A small helical binder has to grip a site where short helices and loops mix hydrophobic side chains with charged ones and with exposed backbone. It must cover the oily parts without stranding polar groups away from water. The target here is a pentapeptide repeat-containing protein from Rhodospirillales, possibly a single domain of it.

Target sequence: MADADRSVAGIIEAHEAWLRGGGDTGKRGELLRLNMRDMDLRGAALANANIRECDLTGSDLSGSDLRGCSLVSSVMVGVNFTNALLDFTDMTDTDLRGANFTGASLNGVDMWRANLKGAIIDPITLHTILDCREPDESSAYFALTKYQSPA

Starting binder, 71 residues in four helices: QKPLTRKEFEELKEKYYGISSDALWVILGIPDEKEREKELEKILDDNEEELGGDRERMRIFMDQVVRMVFH

Co-folded model of the target and the binder:
Amino acid sequence: MADADRSVAGIIEAHEAWLRGGGDTGKRGELLRLNMRDMDLRGAALANANIRECDLTGSDLSGSDLRGCSLVSSVMVGVNFTNALLDFTDMTDTDLRGANFTGASLNGVDMWRANLKGAIIDPITLHTILDCREPDESSAYFALTKYQSPA
Amino acid sequence: QKPLTRKEFEELKEKYYGISSDALWVILGIPDEKEREKELEKILDDNEEELGGDRERMRIFMDQVVRMVFH
């Protein structure tokens, strides 16, 4: 646990240097099959990192920048993503049960086979991710859409 | 019953976009499983002519999305 945490911290520091240097210094983060449970990653600069098959359960990523990240096959149960930038993030095959997306930016996110049970996500945002148009009065089912989405 | 591949899923969504889009707005707003299944069956029945031989594939499509959100 402590050694895995130091490994993760070192990778993130190198990634942050990589971002600041425009690729000339540091090293783009490559985190694979790591234990990242219950980490304080608030405001972390992780744009374009590769974070695959990692366990981030219970971690706090509020206010972080994850734009363009791969999070493929990661476990992110109960992760705090409030106000995170998640645009163009690959979340394919992820476990997002109970994750909190309040205020997060999710344009172009890929959630193919993600598990969103109990996630806190604005219903309009969810339908946008699913590429669904909002019904209007011309829709055969317009009246039925007045019920609340699941929470 | 075999789940749709990603290609099949996206092709079905594009082919029947009006049906799938409207159905998702209705179905995802119904927390009760029995009520949700009843309403899905009604939507499929109402659109049987347009769906034709794809009726069962559309059911599988909807089940995959419901599983994502409710299961």
């Amino acid at each position: 646990m402590a050694d895995a945490d130091r490994s993760v911290a070192g990778i993130i520091e190198a990634h942050e240097a990589w971002l600041r240097g425009g690729g000339d210094t540091g090293k783009r983060g490559e985190l694979l099959r790591l234990n990242m449970r219950d980490m304080d990653l608030r405001g972390a600069a992780l744009a374009n990192a590769n974070i695959r098959e990692c366990d981030l359960t219970g971690s706090d990523l509020s206010g972080s920048d994850l734009r363009g990240c791969s999070l493929v096959s990661s476990v992110m149960v109960g992760v705090n993503f409030t106000n995170a930038l998640l645009d163009f993030t690959d979340m394919t095959d992820t476990d997002l049960r109970g994750a909190n997306f309040t205020g997060a930016s999710l344009n172009g996110v890929d959630m193919w086979r993600a598990n969103l049970k109990g996630a806190i996500i604005d219903p309009i945002t969810l339908h946008t991710i699913l590429d669904c148009r909002e019904p209007d009065e011309s829709s055969a089912y317009f009246a039925l859409t007045k019920y609340q989405s699941p929470a | 019953q075999k789940p749709l591949t990603r290609k099949e899923f996206e092709e079905l969504k594009e082919k029947y976009y009006g049906i799938s889009s409207d159905a998702l707005w209705v179905i995802l707003g119904i927390p009760d499983e029995k009520e949700r299944e009843k309403e899905l069956e009604k939507i499929l029945d109402d659109n049987e002519e347009e769906l034709g031989g794809d009726r069962e594939r559309m059911r599988i499509f909807m089940d995959q999305v419901v599983r994502m959100v409710f299961h």

Every structure and every effect on binding described here is predicted by computation, not measured. Each variant is built on the reference, the best design so far, and compared with it. All mutations are in the binder.

The first variant is R6Q, in helix 1, where arginine forms a salt bridge with target D110 and lies against target W112. Predicted affinity falls, and the variant cannot be placed reliably. Glutamine is shorter and neutral, so it probably gives up the charge pairing and some cover of the ring.

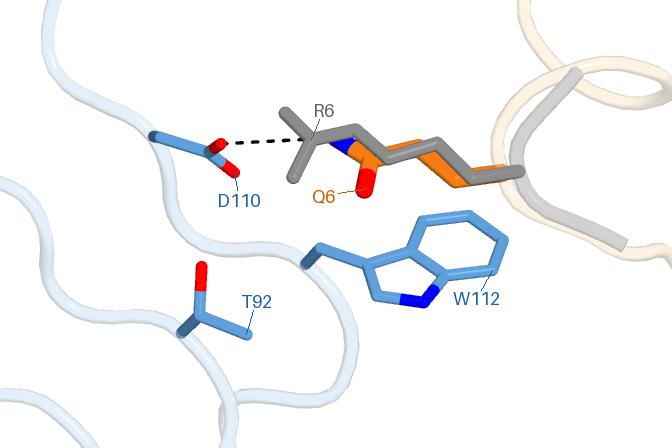
R6Q beside target T92, D110 and W112, with the old side chain gray, the new one orange and target residues blue. These views use one predicted model apiece and draw its polar contacts as dashes; the text goes by what most predictions agree on, which may be fewer bonds.

V69A trims a helix 4 valine that only grazes target L116, K117, G118 and L126. The variant ranks far lower. Its binding mode is uncertain, and such light contacts do not explain so large a loss.

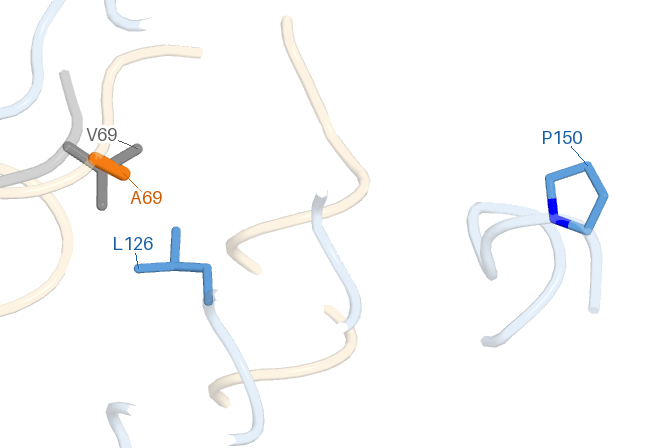
V69A with target L126 and P150.

V69D puts a carboxylate at the same lightly touching position. It ranks lower, again without a dependable pose. Both substitutions remove hydrophobic bulk, which may matter to the interface or to the binder's own fold.

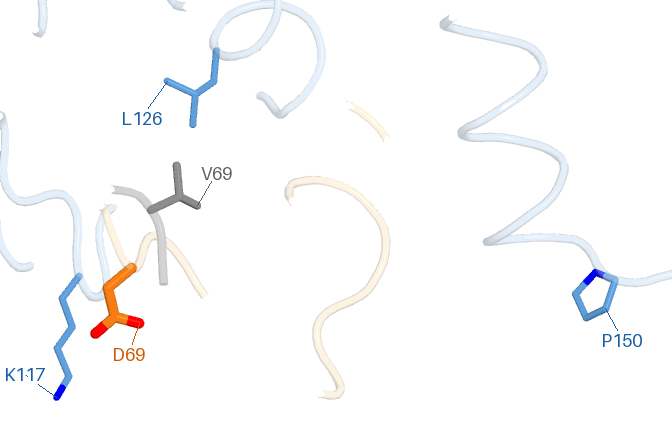
V69D with target K117, L126 and P150.

Next come Y17Q, L24R and F70L together. In helix 2, Y17 rests on target D131 and R133 and hydrogen-bonds to their backbone, while L24 rests on target C132. F70, in helix 4, brushes target K117. The variant is predicted to bind more weakly. R24 adds hydrogen bonds to the backbone of target L130 and D131, but Q17 hardly reaches R133, and binder K13 and D22 lose their hydrogen bonds to the target. The losses may outweigh the gains, though no single mutation can be blamed.

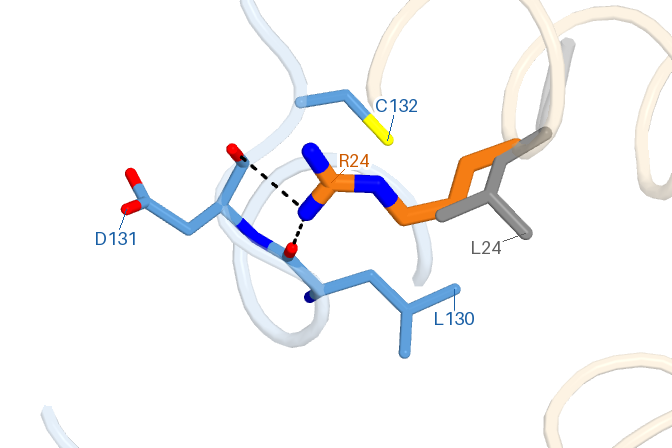
L24R with target L130, D131 and C132.

K13L replaces the helix 1 lysine that donates a hydrogen bond to the backbone of target L130. Predicted affinity drops sharply, and no trustworthy complex emerges. A leucine side chain cannot make that bond, which likely leaves the carbonyl without a partner.

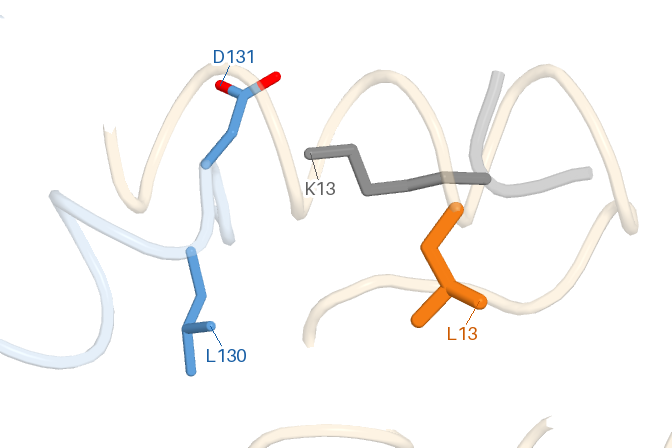
K13L, laid onto the earlier design's pose, with target L130 and D131.

L28R changes a helix 2 leucine that sits against target H127. This variant ranks much lower and has no clear placement. A long, charged side chain may be hard to accommodate in a spot suited to leucine.

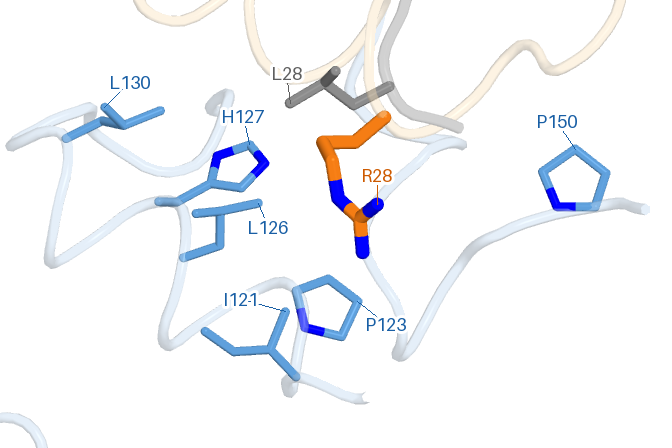
L28R with target P123, L126, H127 and L130.

L28M offers target H127 a flexible, unbranched hydrophobic neighbor instead. Predicted affinity is lower, and the pose remains doubtful. Since methionine costs less than arginine, the position seems to favor nonpolar character and, beyond that, leucine's shape.

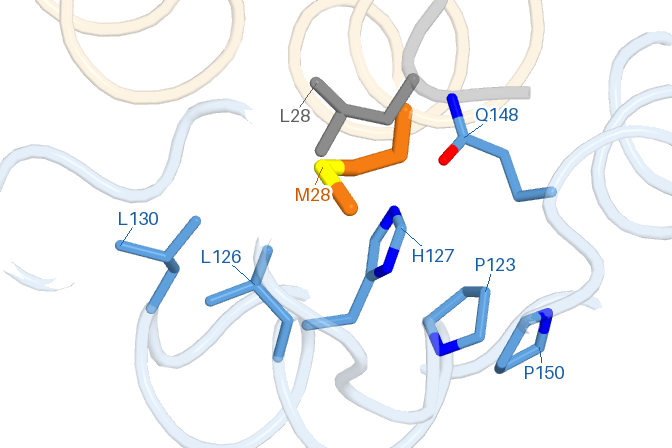
L28M with target P123, L126, H127 and L130.

K13S, D22G and L28I arrive as a set. K13 bonds to the backbone of target L130, and L28 meets target H127. D22, in helix 2, hydrogen-bonds to target S139 and leans on target Y141. The variant is predicted to bind far more weakly, with no settled orientation. Three contacts are altered at once and glycine can loosen a helix, so the cause cannot be singled out.

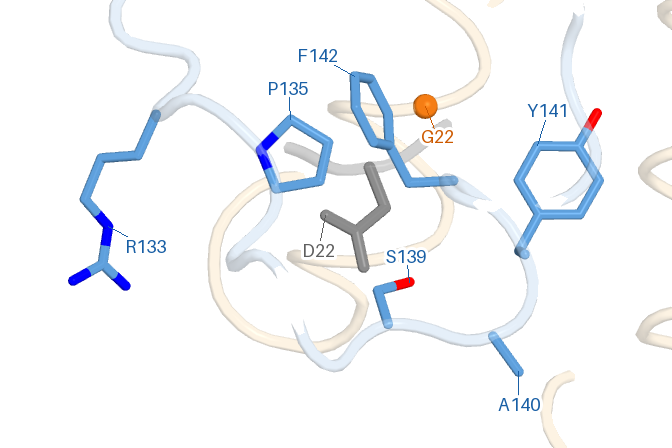
D22G with target P135, S139, Y141 and F142.

Another set combines D22N, D46E and M68F. D22 again is the partner of target S139 and Y141, and D46 in helix 3 skims Y141. M68, in helix 4, nestles against target L116 and L130, with a main-chain hydrogen bond to L116. Predicted affinity falls steeply and the docking is unreliable. A rigid ring might crowd the methionine's space, but either other mutation could contribute.

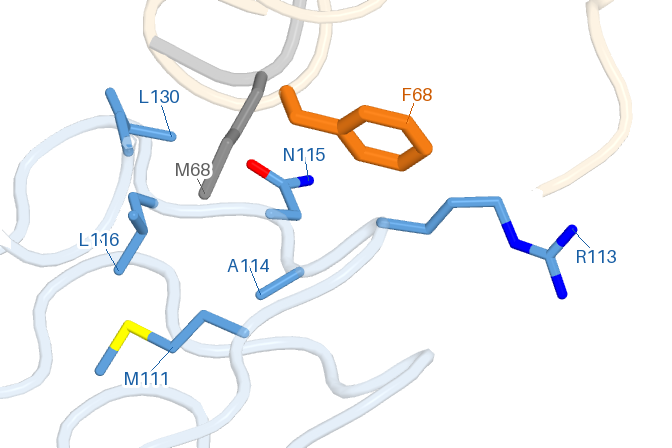
M68F with target M111, A114, L116 and L130.

G29F adds a ring to helix 2, where glycine makes only glancing contact with target Y147 and Q148. The variant ranks far higher and becomes the reference. F29 packs against target P123, L144, T145 and Q148, probably covering nonpolar surface that glycine left open. The whole binder shifts as well. Binder Y17 and S21 lose their hydrogen bonds to the target backbone around R133, while S21 and L24 now engage target H127.

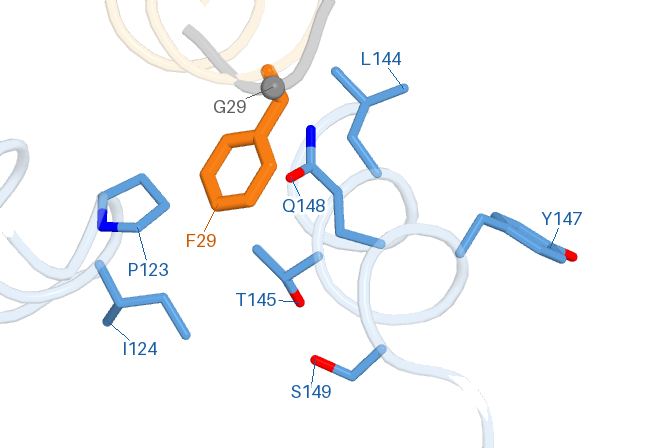
G29F with target P123, I124, L144, T145 and Q148.

S21T adds a methyl group to the serine that now hydrogen-bonds to target H127 through both backbone and side chain. Predicted affinity is much lower. T21 lies against target P135 instead, and binder L24 leaves target H127, L130 and D131. The branched side chain apparently does not fit the serine's bonding geometry.

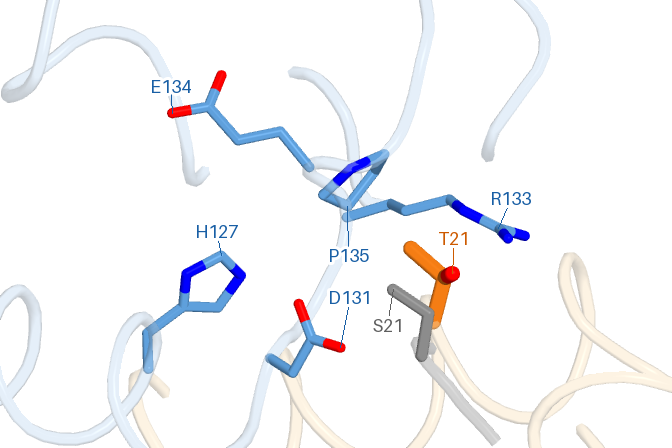
S21T with target H127, D131, R133 and P135.

R6E, E39R and I43F are tried together. R6 pairs with target D110 and covers W112, and in helix 3, E39 skirts target Y141 while I43 presses on it. The variant ranks far lower, and its position on the target is unresolved. Glutamate would repel D110, consistent with the result for R6Q, but the helix 3 mutations may share responsibility.

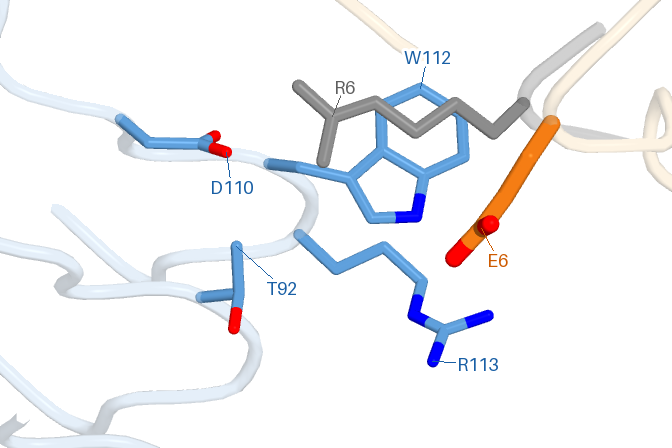
R6E, laid onto the earlier design's pose, with target D110, W112 and R113.

F29Q puts an amide in place of the ring lying on target P123, L144, T145 and Q148. It is predicted to bind much more weakly. Q29 only brushes target P123, T145 and Y147, and binder L24 loses contact with target H127. A flexible polar side chain seems a poor cover for this patch.

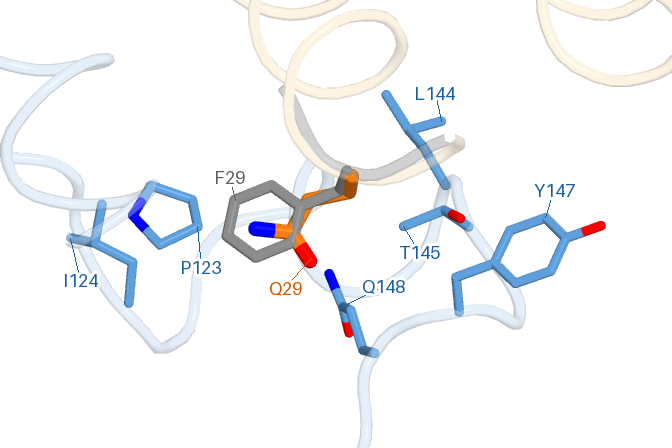
F29Q with target P123, L144, T145 and Y147.

W25F shrinks a helix 2 tryptophan that hydrogen-bonds to target H127 and packs against it and against target P135, Y141, F142 and T145. Predicted affinity rises, and the mutation is carried forward. F25 retains only the packing against H127 in this model, while binder F29 gains target I124. The smaller ring may let its neighbor settle better, though the contacts alone do not account for the gain.

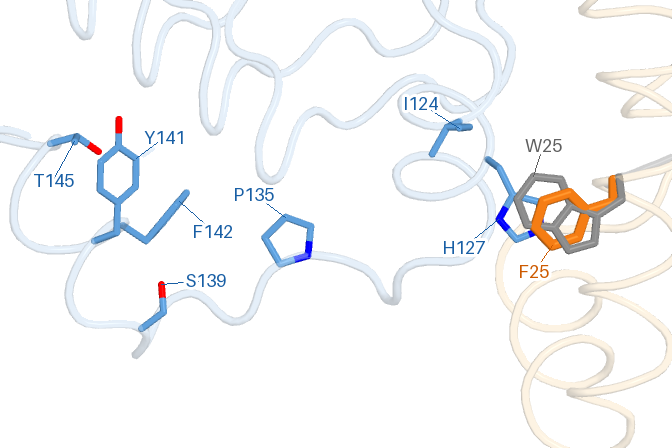
W25F with target H127, P135, Y141, F142 and T145.

H71Q alters the binder's last residue, which lightly touches target N115 and K117. Predicted affinity is essentially unchanged, and the reference stays. Glutamine makes the same faint contacts, as might be expected at a chain end.

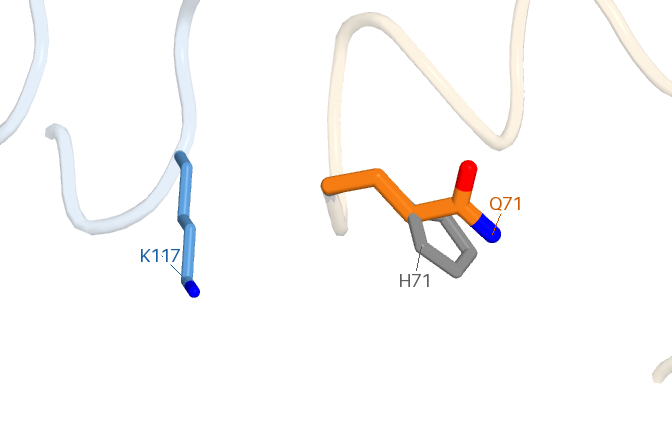
H71Q, with the old binder laid onto the new pose, beside target K117.

F29G restores the starting glycine, removing the ring now set against target P123 and I124. The variant ranks far lower. G29 scarcely reaches target Y147, and binder M68 loses target M111 and A114. Binder Y17 and S21 recover some of their original bonds to the target backbone, suggesting that the ring helps hold the shifted pose.

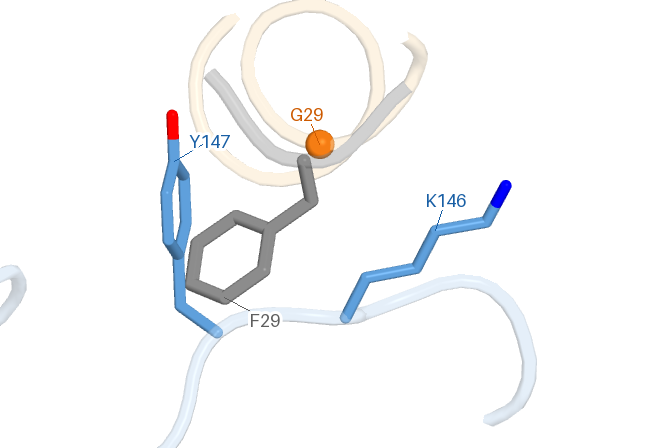
F29G, with the old binder laid onto the new pose, beside target K146 and Y147.

Y17R, G53E and F70Y are introduced together. Y17 hydrogen-bonds to target D131, G53 lies in a loop without lasting target contact, and F70 grazes target K117. The variant is predicted to bind more tightly, and all three mutations enter the reference. R17 lies along target R133 despite their like charges, E53 has no steady partner on the target, and Y70 still just brushes K117. These contacts neither explain the improvement nor assign it to one mutation.

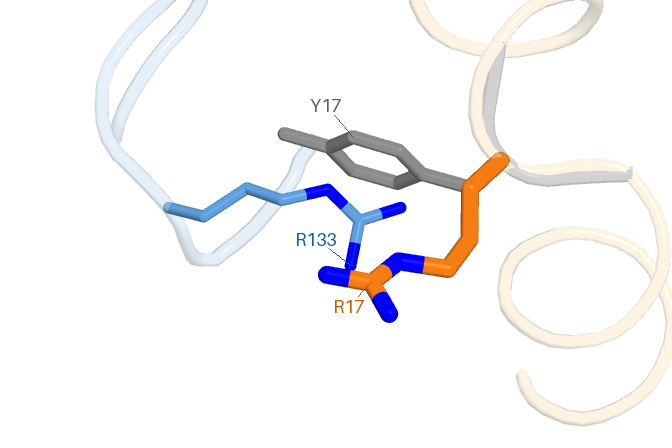
Y17R, with the old binder laid onto the new pose, beside target R133.

R17Q removes the positive charge from the side chain lying along target R133. It ranks about level, so R17 stays. Q17 keeps the packing, which suggests that charge matters little here.

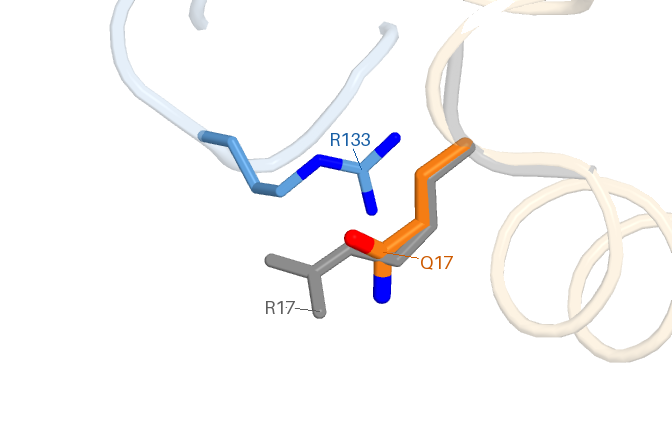
R17Q with target R133.

F29A leaves only a methyl group where the ring covers target P123, I124, L144 and T145. Predicted affinity falls a long way, and no credible pose is found. Alanine suits a helix, so the likely problem is too little bulk to reach the patch.

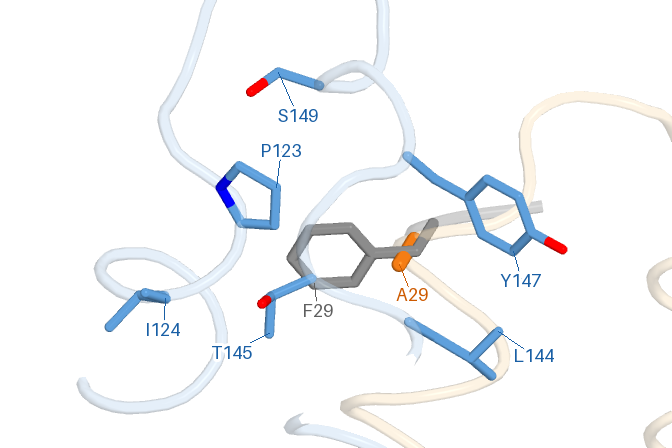
F29A with target P123, I124, L144 and T145.

The best design carries Y17R, W25F, G29F, G53E and F70Y. It ranks far higher than the start, and its interface is predicted with confidence.

Final sequence: QKPLTRKEFEELKEKYRGISSDALFVILFIPDEKEREKELEKILDDNEEELGEDRERMRIFMDQVVRMVYH

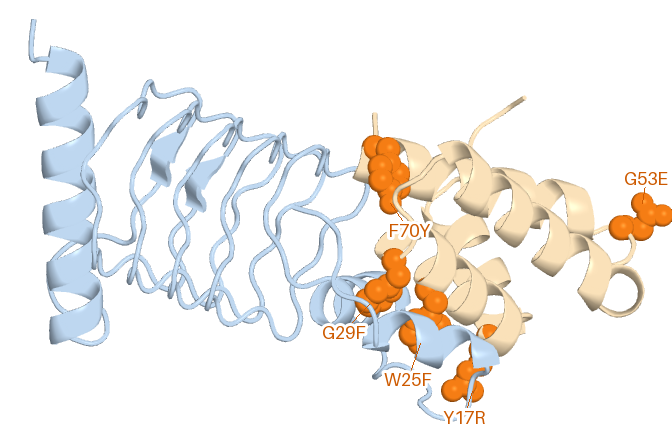
The final complex, with the target pale blue, the binder pale orange and side chains that differ from the start as orange spheres.

The predictions favor a binder anchored by helix 2. Position 29 wants a large hydrophobic ring over target P123, I124, L144 and T145, where glycine, alanine and glutamine all fare far worse. Around target H127, they favor a small serine at 21, leucine at 28 and phenylalanine over tryptophan at 25. In the final model, F25 also reaches target P135, Y141, F142 and T145.

Helix 1 is best served by arginine at 6 for target D110 and W112, and by lysine at 13 for the backbone of target L130. Valine is preferred at 69, for unclear reasons. Binder D22, L24, I43 and M68 also carry contacts but were changed only in combination, so their individual needs remain open. Positions 17 and 71 tolerate glutamine. The changes to avoid are shrinking 29, branching 21, charging 28, and stripping the charged ends from 6 and 13.